# Sequential substitutions in a 90-residue minibinder against an LprI-like N-terminal domain from Rhizobium

The target was the lysozyme inhibitor LprI-like N-terminal domain-containing protein from Rhizobium; the sequence used may be one domain of it. The binder was a helical minibinder of 90 residues. In each round, one or more substitutions were made in the best design so far, and the result replaced that design only if it was predicted to bind better.

Target sequence: MRVSLCLLASGIATFIAFGANAEDLDCNNPVTQADMTACERARQETADKALNAQYKITRAALATLDKDLGADGGAEKALVKAQRAWMDFRDAECEVTGFQARGGTMEPMLVAGCIAGLTDQRTKQLKELAETMGN

Starting binder sequence: QTFELPENASPAEIRRRVAQLLESEDGRSLVEKARAYVEANGGANPFDDDEFFKDVVLAIKRFLVNLQPGSQAFIRFLVKFYMEVLRLLQ

This is the structural model for those sequences.
């Protein structure tokens, strides 16, 4: 008995990303509000990529430590928990920072810049952690 | 009337330089433009206007000769200037 199950679950979630034209963006001399906001979002994206790369390095260092600890391990799991809590802190802290310009077009600029800054600090912390826990 | 602002300027140094810009001819002109914008536009935020925002950025660039508008010190100065202008408009 052949059962042909043709399940096409096509949930197309279309996210409209609003951004500046990156080809003309000069982040050394932005003059318009739109360009300054786009530059802060670009800095946030760069910081996020750097954090994700460092997070993988730091997880691997803690996974190696866990192999050495055997039954006393758990460092990588603790880092995963810490990183989730840190993301919640980041988002809440930067919501507060955005209140300086609440309701204005400068609010997303401040939020993006805050996230970028905290993300860079977290990358530094994770780098130091990997160096401390490694050789 | 031009100044330098270190990239790591303290909040107190930023406040002092913002006050100096606001007392300058450029700062007074910007506050007058901001008041006119608020009156003409039903209390709308003048910094949401692209022309006014550009005038602010260029005035800060003329005032802080060592900083580019994309630098973090420039943005911190801009945020403080924004807050002080809006306070003056209340």

All structures and all effects on binding described here were computed, and none was measured by experiment.

The target site combined helical and loop residues. One helical stretch offered Q33, A34, M36, E40 and R43, and further helical residues were Q100, A101, M106, M109 and L110. Loops added N28, N29, P30, V31 and T32 on one side and G104 and T105 on the other. The surface was therefore mixed: M36, M106, M109, L110 and V31 were nonpolar, while E40 and R43 carried opposite charges.

In the starting model, binder helices 3 and 4 covered most of this site. F53 on helix 3 lay against target T32, Q33, M36 and M106, and K61 hydrogen-bonded to target N29. On helix 4, Q72 hydrogen-bonded to target E40 and R43, while F74, L78, V79 and Y82 met the nonpolar patch. In the loop before helix 3, D48 hydrogen-bonded to target T105.

## 1. Y82->R

As a variant of the starting design, Y82->R was predicted to be a stronger binder of the target, and it was carried forward. Position 82 is on binder helix 4, where the tyrosine had rested against target A101 and M106. The arginine kept both contacts and added a side-chain hydrogen bond to the backbone of target Q100. A plausible reason is that arginine paired a long, partly nonpolar chain with a polar, charged end, so it served both kinds of surface.

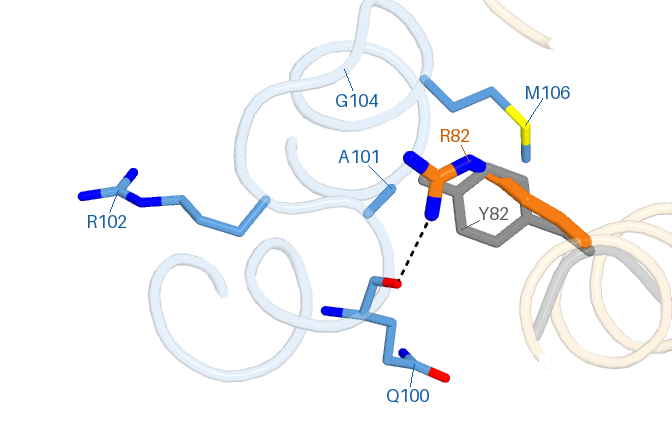
Close-up of Y82->R with target residues Q100, A101, R102, G104 and M106; the old side chain is gray, the new one orange and the target's residues blue. Dashes in these pictures mark polar contacts in a single prediction; the text follows the consensus of the predictions, so the two can differ.

## 2. K54->E

With K54->E, the binder likely ranked alongside the best design so far, which was kept. K54, on binder helix 3, had made only slight contact with target V31. The glutamate rested more firmly against V31 and also met target T32. Reversing the charge may have mattered little because neither of these target residues is charged, so neither favored one sign over the other.

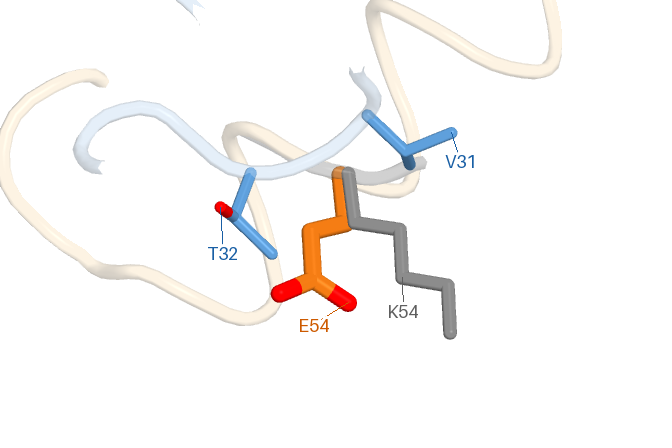
Close-up of K54->E with target residues V31 and T32.

## 3. F53->L/P69->F/R82->V

For the F53->L/P69->F/R82->V variant, binding was expected to be far weaker than that of the best design so far, which stayed in place. Before the change, F53 on helix 3 touched target T32, Q33, M36 and M106; P69, in the loop between helices 3 and 4, touched target N29 and P30; and R82 held the Q100 backbone alongside A101 and M106. The variant's placement on the target was too uncertain for its new contacts to be read. Valine did remove the charge and hydrogen-bonding ability of R82, but with three substitutions made together, the drop could not be assigned to any one.

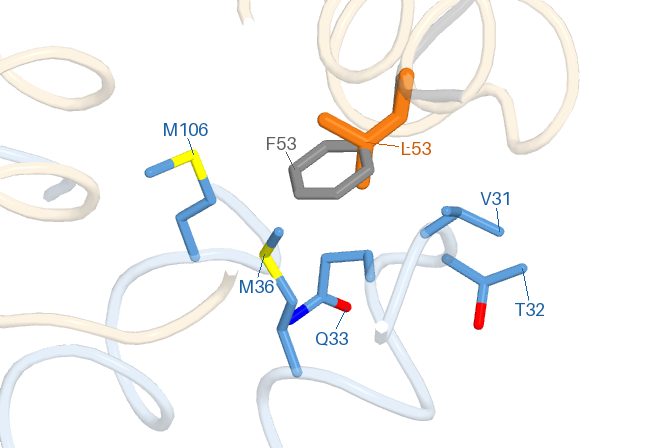
Close-up of F53->L, with the variant laid onto the earlier design's pose, and target residues V31, T32, Q33, M36 and M106.

## 4. V57->F

The V57->F variant was predicted to engage the target as strongly as the best design so far did, and it was not carried forward. V57, on binder helix 3, lay against target V31 and M36. The larger phenylalanine kept both and reached target N29 and P30 as well. Nearby, F53 gained contact with V31, I75 gained contact with M36, and Q68 gained a hydrogen bond to the backbone of N28, while P69 lost P30. The contacts alone do not explain why these additions brought no predicted gain.

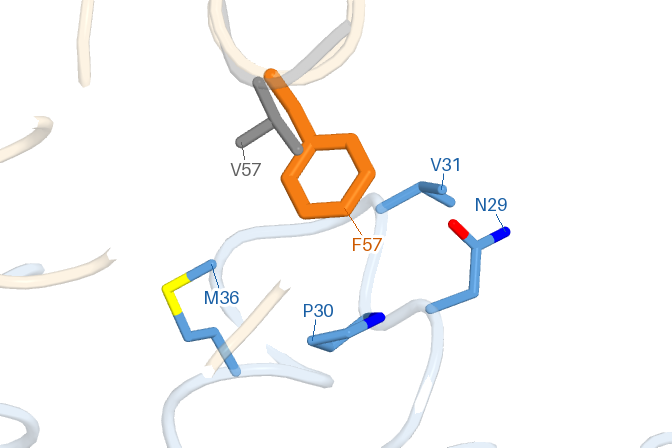
Close-up of V57->F with target residues N29, P30, V31 and M36.

## 5. L78->W

Swapped into the best design so far, L78->W was predicted to impair binding severely, so the leucine was retained. L78 sat on binder helix 4 against target M36 and M106. The tryptophan held on to M106 but lost M36, and two binder neighbors, F53 and R82, lost their own contacts with M106. The likely reason is size: the bulky ring system seems to have crowded a place already shared by several side chains.

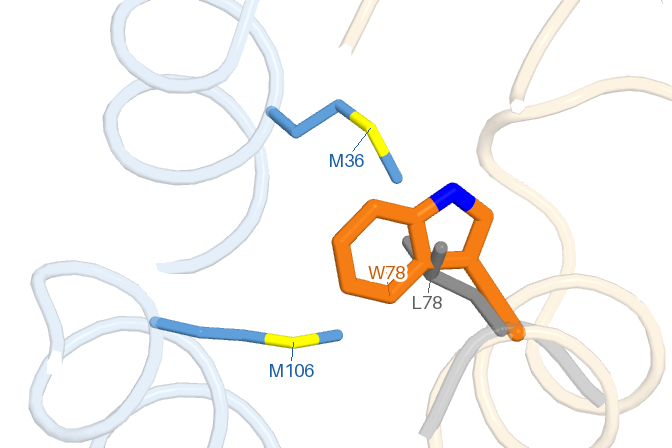
Close-up of L78->W with target residues M36 and M106.

## 6. L78->A

As a variant of the best design so far, L78->A was predicted to be an equally effective binder, and the design was left unchanged. At this same helix 4 position, alanine gave up the contact with target M36 and kept only a slight one with M106. R82 also lost its hydrogen bond to the Q100 backbone. The contacts would have suggested a cost, and they do not explain why none was predicted. Read with the previous round, the result implies that this position tolerated lost bulk better than added bulk.

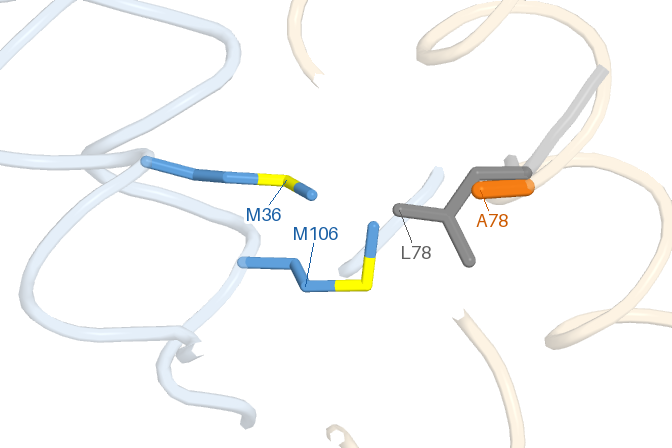
Close-up of L78->A with target residues M36 and M106.

## 7. K61->R

With K61->R, the binder likely ranked alongside the best design so far, and the lysine stayed. K61, on binder helix 3, hydrogen-bonded to target N29, and the arginine did the same. Both side chains are long, positively charged and able to hydrogen-bond, which probably accounts for the even result.

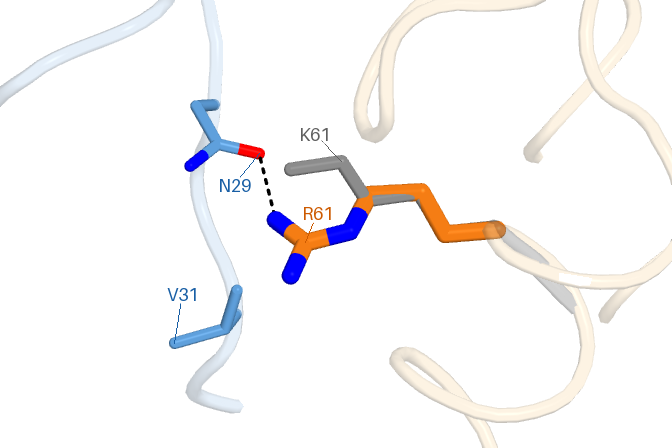
Close-up of K61->R with target residues N29 and V31.

## 8. P69->L/R82->W/M83->L

For the P69->L/R82->W/M83->L variant, binding was expected to be far weaker than that of the best design so far, which was kept. In the loop, L69 still met target N29 and P30 as the proline had. On helix 4, L83 made a fuller contact with target Q100 than M83 had. W82 remained against target A101 and M106 but lost the arginine's hydrogen bond to the Q100 backbone, and K61 lost its hydrogen bond to N29. The losses were thus polar ones, though this combination could not show which substitution was responsible.

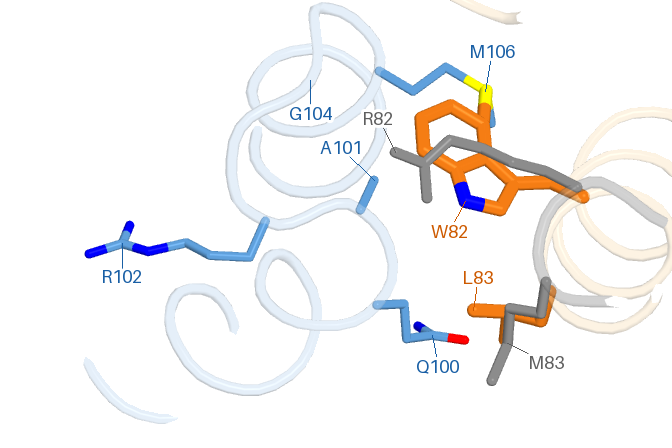
Close-up of R82->W and M83->L with target residues Q100, A101, R102, G104 and M106.

## 9. P69->I/Q72->M/R82->G

The P69->I/Q72->M/R82->G variant was predicted to engage the target less strongly than the best design so far did, and it was set aside. I69 kept target P30 but lost N29. On helix 4, Q72 had hydrogen-bonded to target R43; methionine, which cannot replace that bond well, lay against G113 instead. G82, with no side chain, kept only a trace of contact with M106. D48 also lost its hydrogen bond to the T105 backbone. There were gains: F47 made a backbone hydrogen bond to Q33 and touched M106, and D50 met T32. These evidently did not make up the difference, but the cost could not be divided among the three substitutions.

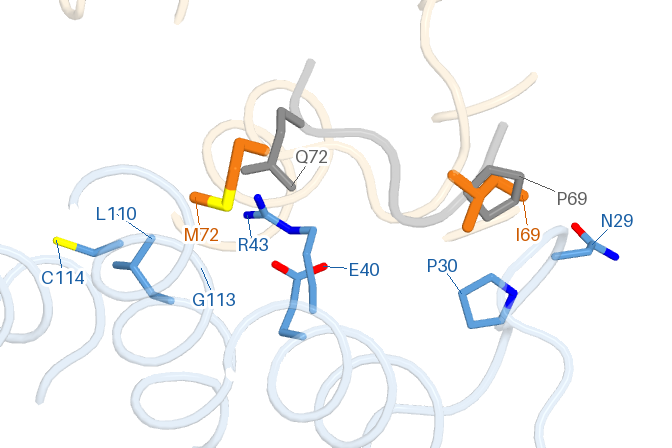
Close-up of P69->I and Q72->M with target residues N29, P30, E40, R43, L110, G113 and C114.

## 10. V57->I/K61->D/V79->L

Swapped into the best design so far, V57->I/K61->D/V79->L was predicted to impair binding severely, and none of the three was retained. The original V57 touched target V31 and M36, K61 hydrogen-bonded to N29, and V79 on helix 4 lay against Q100 and L110. No reliable placement of the variant emerged, so its contacts could not be compared. K61->D was the most drastic chemical change, turning a long positive side chain into a short negative one, but nothing here isolated its effect from the other two.

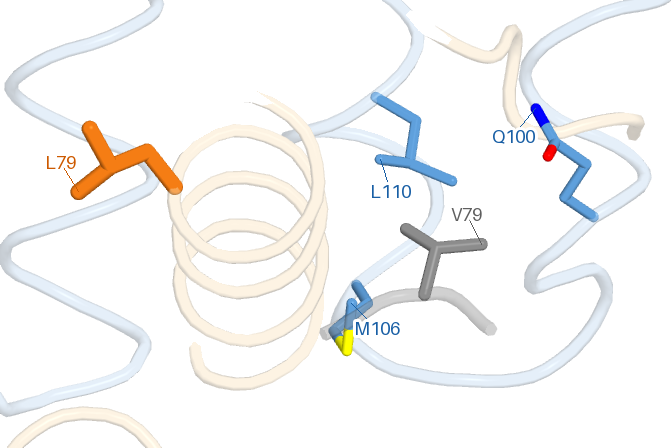
Close-up of V79->L, with the variant laid onto the earlier design's pose, and target residues Q100, M106 and L110.

## 11. R82->W

As a variant of the best design so far, R82->W was predicted to be a far weaker binder, so R82 remained. The tryptophan kept the contacts with target A101 and M106 but not the hydrogen bond to the Q100 backbone. That loss cannot be the whole reason, since L78->A had also cost this bond without a predicted penalty; the loss of positive charge may have contributed. Tested alone, this substitution was enough to produce a large drop like that of round 8, although the other two changes in that round were not thereby cleared.

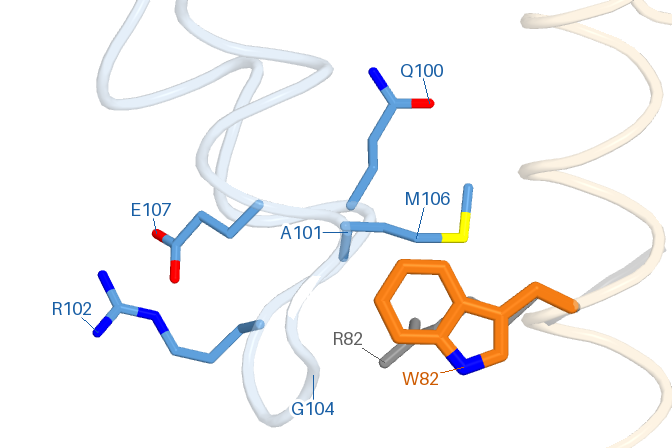
Close-up of R82->W with target residues Q100, A101, R102, G104, M106 and E107.

## 12. V57->P

With V57->P, the binder likely ranked far below the best design so far, which went forward unchanged. On helix 3, the proline still touched target V31 but lost M36. The lost contact is modest beside the size of the predicted drop. A likelier cause is that proline disfavors helical structure, and this position lies within a helix that carries several other contacts.

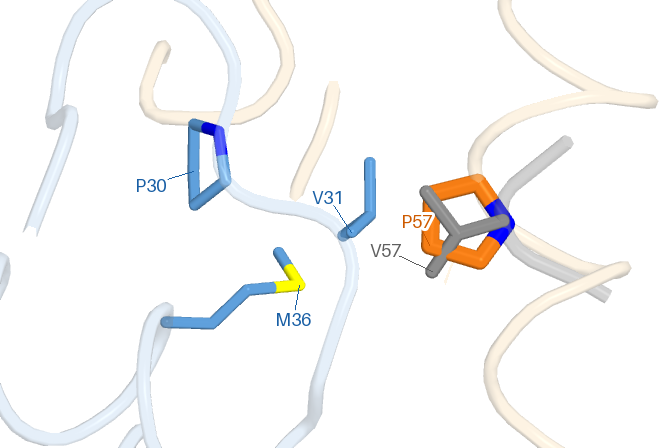
Close-up of V57->P with target residues P30, V31 and M36.

## 13. I75->L

For the I75->L variant, binding was expected to be weaker than that of the best design so far, and the isoleucine was kept. I75, on binder helix 4, lay against target E40. Leucine left E40 and met target M109 and L110 instead. Nonpolar contacts of that kind would normally look favorable, so the contacts do not explain the predicted loss. The two side chains are equal in size and differ only in branching, which suggests that shape mattered here.

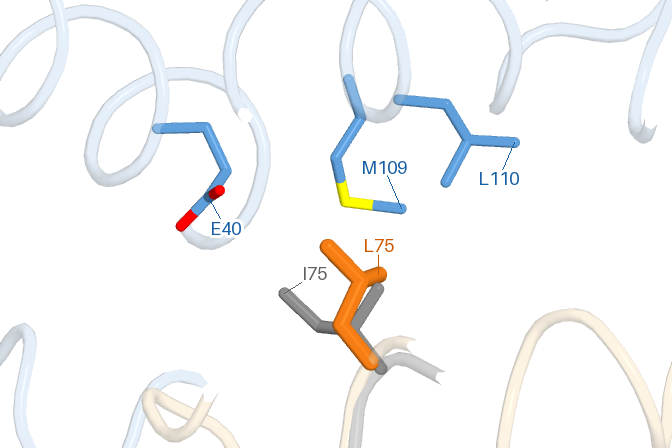
Close-up of I75->L with target residues E40, M109 and L110.

## 14. F53->H

The F53->H variant was predicted to engage the target more strongly than the best design so far did, and it became the new reference. On helix 3, the phenylalanine had touched target T32, Q33, M36 and M106. Histidine gave up both methionines, kept T32 and Q33, and added side-chain hydrogen bonds to the backbones of V31 and Q33. The likely reason is that histidine is aromatic but also polar, so it could satisfy backbone groups that phenylalanine could not.

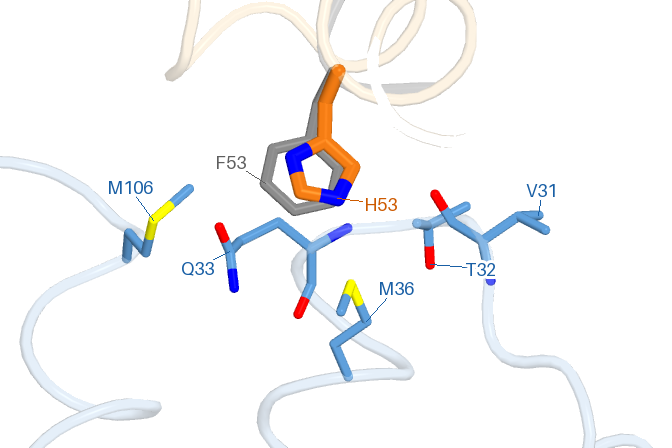
Close-up of F53->H with target residues V31, T32, Q33, M36 and M106.

## 15. R82->V

Swapped into the best design so far, now carrying H53, R82->V was predicted to impair binding severely, and R82 was kept. Valine held target M106 but lost A101 and the hydrogen bond to the Q100 backbone. H53 also lost both of its backbone hydrogen bonds, to V31 and Q33. A short, uncharged side chain probably could not do the arginine's work. The same substitution had been part of round 3, and here it was costly by itself.

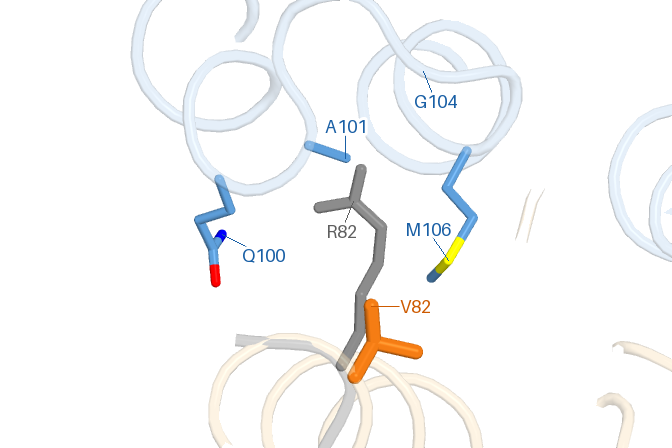
Close-up of R82->V with target residues Q100, A101, G104 and M106.

## 16. D48->N/V57->A/Q68->M

As a variant of the best design so far, D48->N/V57->A/Q68->M was predicted to be a far weaker binder, and it was not adopted. At the substituted positions, little appeared to change: N48 kept the hydrogen bonds to target T105 and its backbone, A57 still touched V31, and M68 grazed N28 much as Q68 had. The visible loss was at H53, whose hydrogen bonds to the V31 and Q33 backbones disappeared. Asparagine did remove the negative charge of D48, but the contacts do not show which substitution caused the drop.

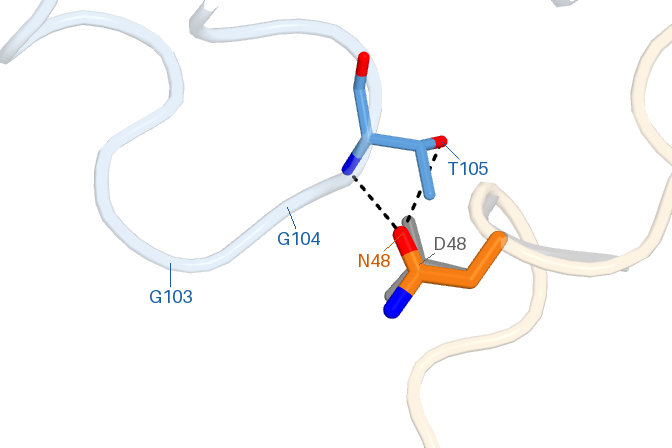
Close-up of D48->N with target residues G103, G104 and T105.

## 17. L5->M

With L5->M, the binder likely ranked alongside the best design so far, which was unchanged. L5 lies in a loop near the start of the binder and had no steady contact with the target, and neither did the methionine. Exchanging one nonpolar side chain for another away from the interface would be expected to matter little.

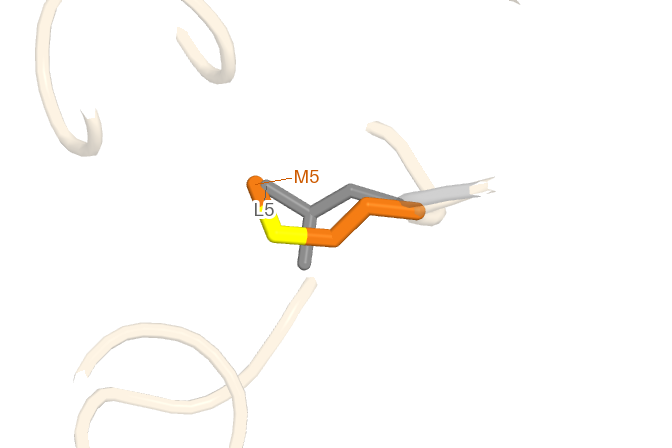
Close-up of L5->M, where no target residue is close enough to be drawn.

## 18. S29->A/D50->E/K61->L

For the S29->A/D50->E/K61->L variant, binding was expected to be stronger than that of the best design so far, and all three substitutions were carried forward. Position 29, on helix 2, made no steady target contact before or after. L61 lost the lysine's hydrogen bond to target N29. The new contacts came from position 50 on helix 3: D50 had no steady contact, whereas E50 met target T32 and Q33 and hydrogen-bonded through its side chain to the backbones of Q33 and A34. Glutamate keeps the negative charge but is longer, which may be why it reached them. It is the most visible candidate for the gain, though the three changes were never separated.

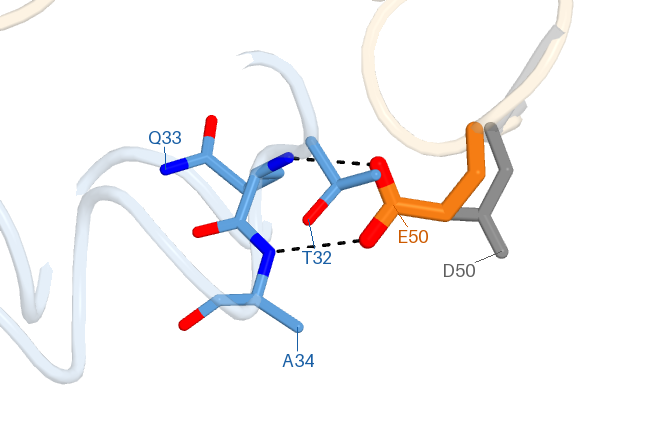
Close-up of D50->E with target residues T32, Q33 and A34.

## 19. E50->K/F74->P/V79->A

The E50->K/F74->P/V79->A variant was predicted to engage the target far less strongly than the best design so far did, and it was rejected. K50 lost all of the glutamate's contacts with T32, Q33 and A34. On helix 4, P74 lost target M36, and A79 kept L110 but lost Q100 and M106. Elsewhere, K54 lost T32 and P69 lost N29 and P30, while Q72 gained a contact with R43. Reversed charge, a proline within a helix and reduced bulk could each have contributed, and their shares are unknown.

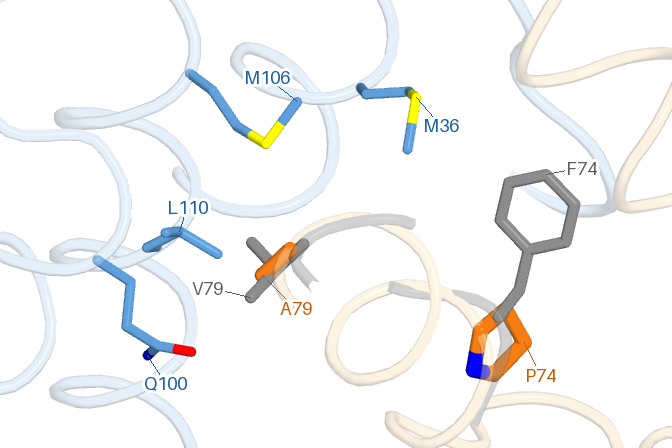
Close-up of V79->A and F74->P with target residues M36, Q100, M106 and L110.

## The resulting design

The best design overall was the one reached in round 18. It differed from the starting binder by S29->A, D50->E, F53->H, K61->L and Y82->R, and was predicted to bind far better.

Final binder sequence: QTFELPENASPAEIRRRVAQLLESEDGRALVEKARAYVEANGGANPFDDEEFHKDVVLAILRFLVNLQPGSQAFIRFLVKFRMEVLRLLQ

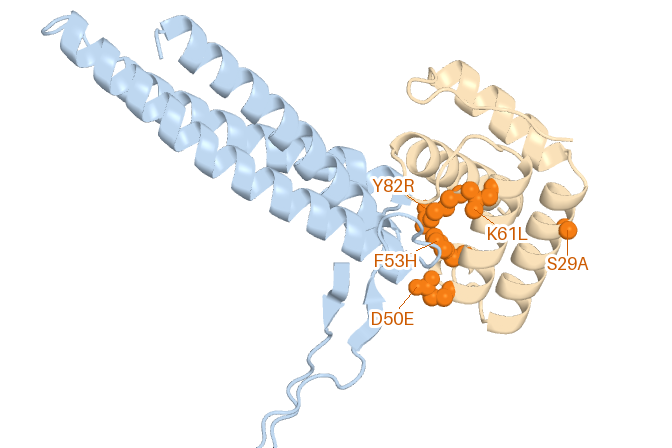
The whole final complex, with the target pale blue, the binder pale orange and the side chains that differ from the start shown as orange spheres.

## What this target wants from a binder

The predictions favored a binder that hydrogen-bonds to the target's exposed backbone while keeping moderate nonpolar side chains against its methionines.

The clearest preference was for arginine at position 82, beside target Q100, A101 and M106. Tyrosine, tryptophan and valine were each predicted to be worse in direct comparisons, and glycine appeared only in a weaker combination. At position 53, histidine, polar and aromatic, was favored over phenylalanine near target V31 and Q33. At position 50, a long acidic side chain looked favorable near Q33 and A34, but its benefit was never isolated.

Medium-sized nonpolar side chains suited much of the rest. Valine served at 57, where phenylalanine did equally well and proline was strongly disfavored. Isoleucine was preferred to leucine at 75. Position 78 accepted leucine or alanine but not tryptophan. F74 and V79 also met the nonpolar patch, but they were changed only in combinations, so their individual importance remains open. The same caution applies to D48 at target T105, P69 at N29 and P30, and Q72 at E40 and R43: keeping them is reasonable, not proven necessary.

Other positions were more forgiving. Lysine and glutamate were equivalent at 54, and lysine and arginine at 61, where leucine also appeared in the best design; the hydrogen bond to N29 therefore seems dispensable. Position 5 lay outside the interface.

The predictions advise against removing arginine at 82, placing proline within helix 3, or forcing a large ring in at 78. They also caution against judging by contact alone, since several variants gained contacts without any predicted benefit.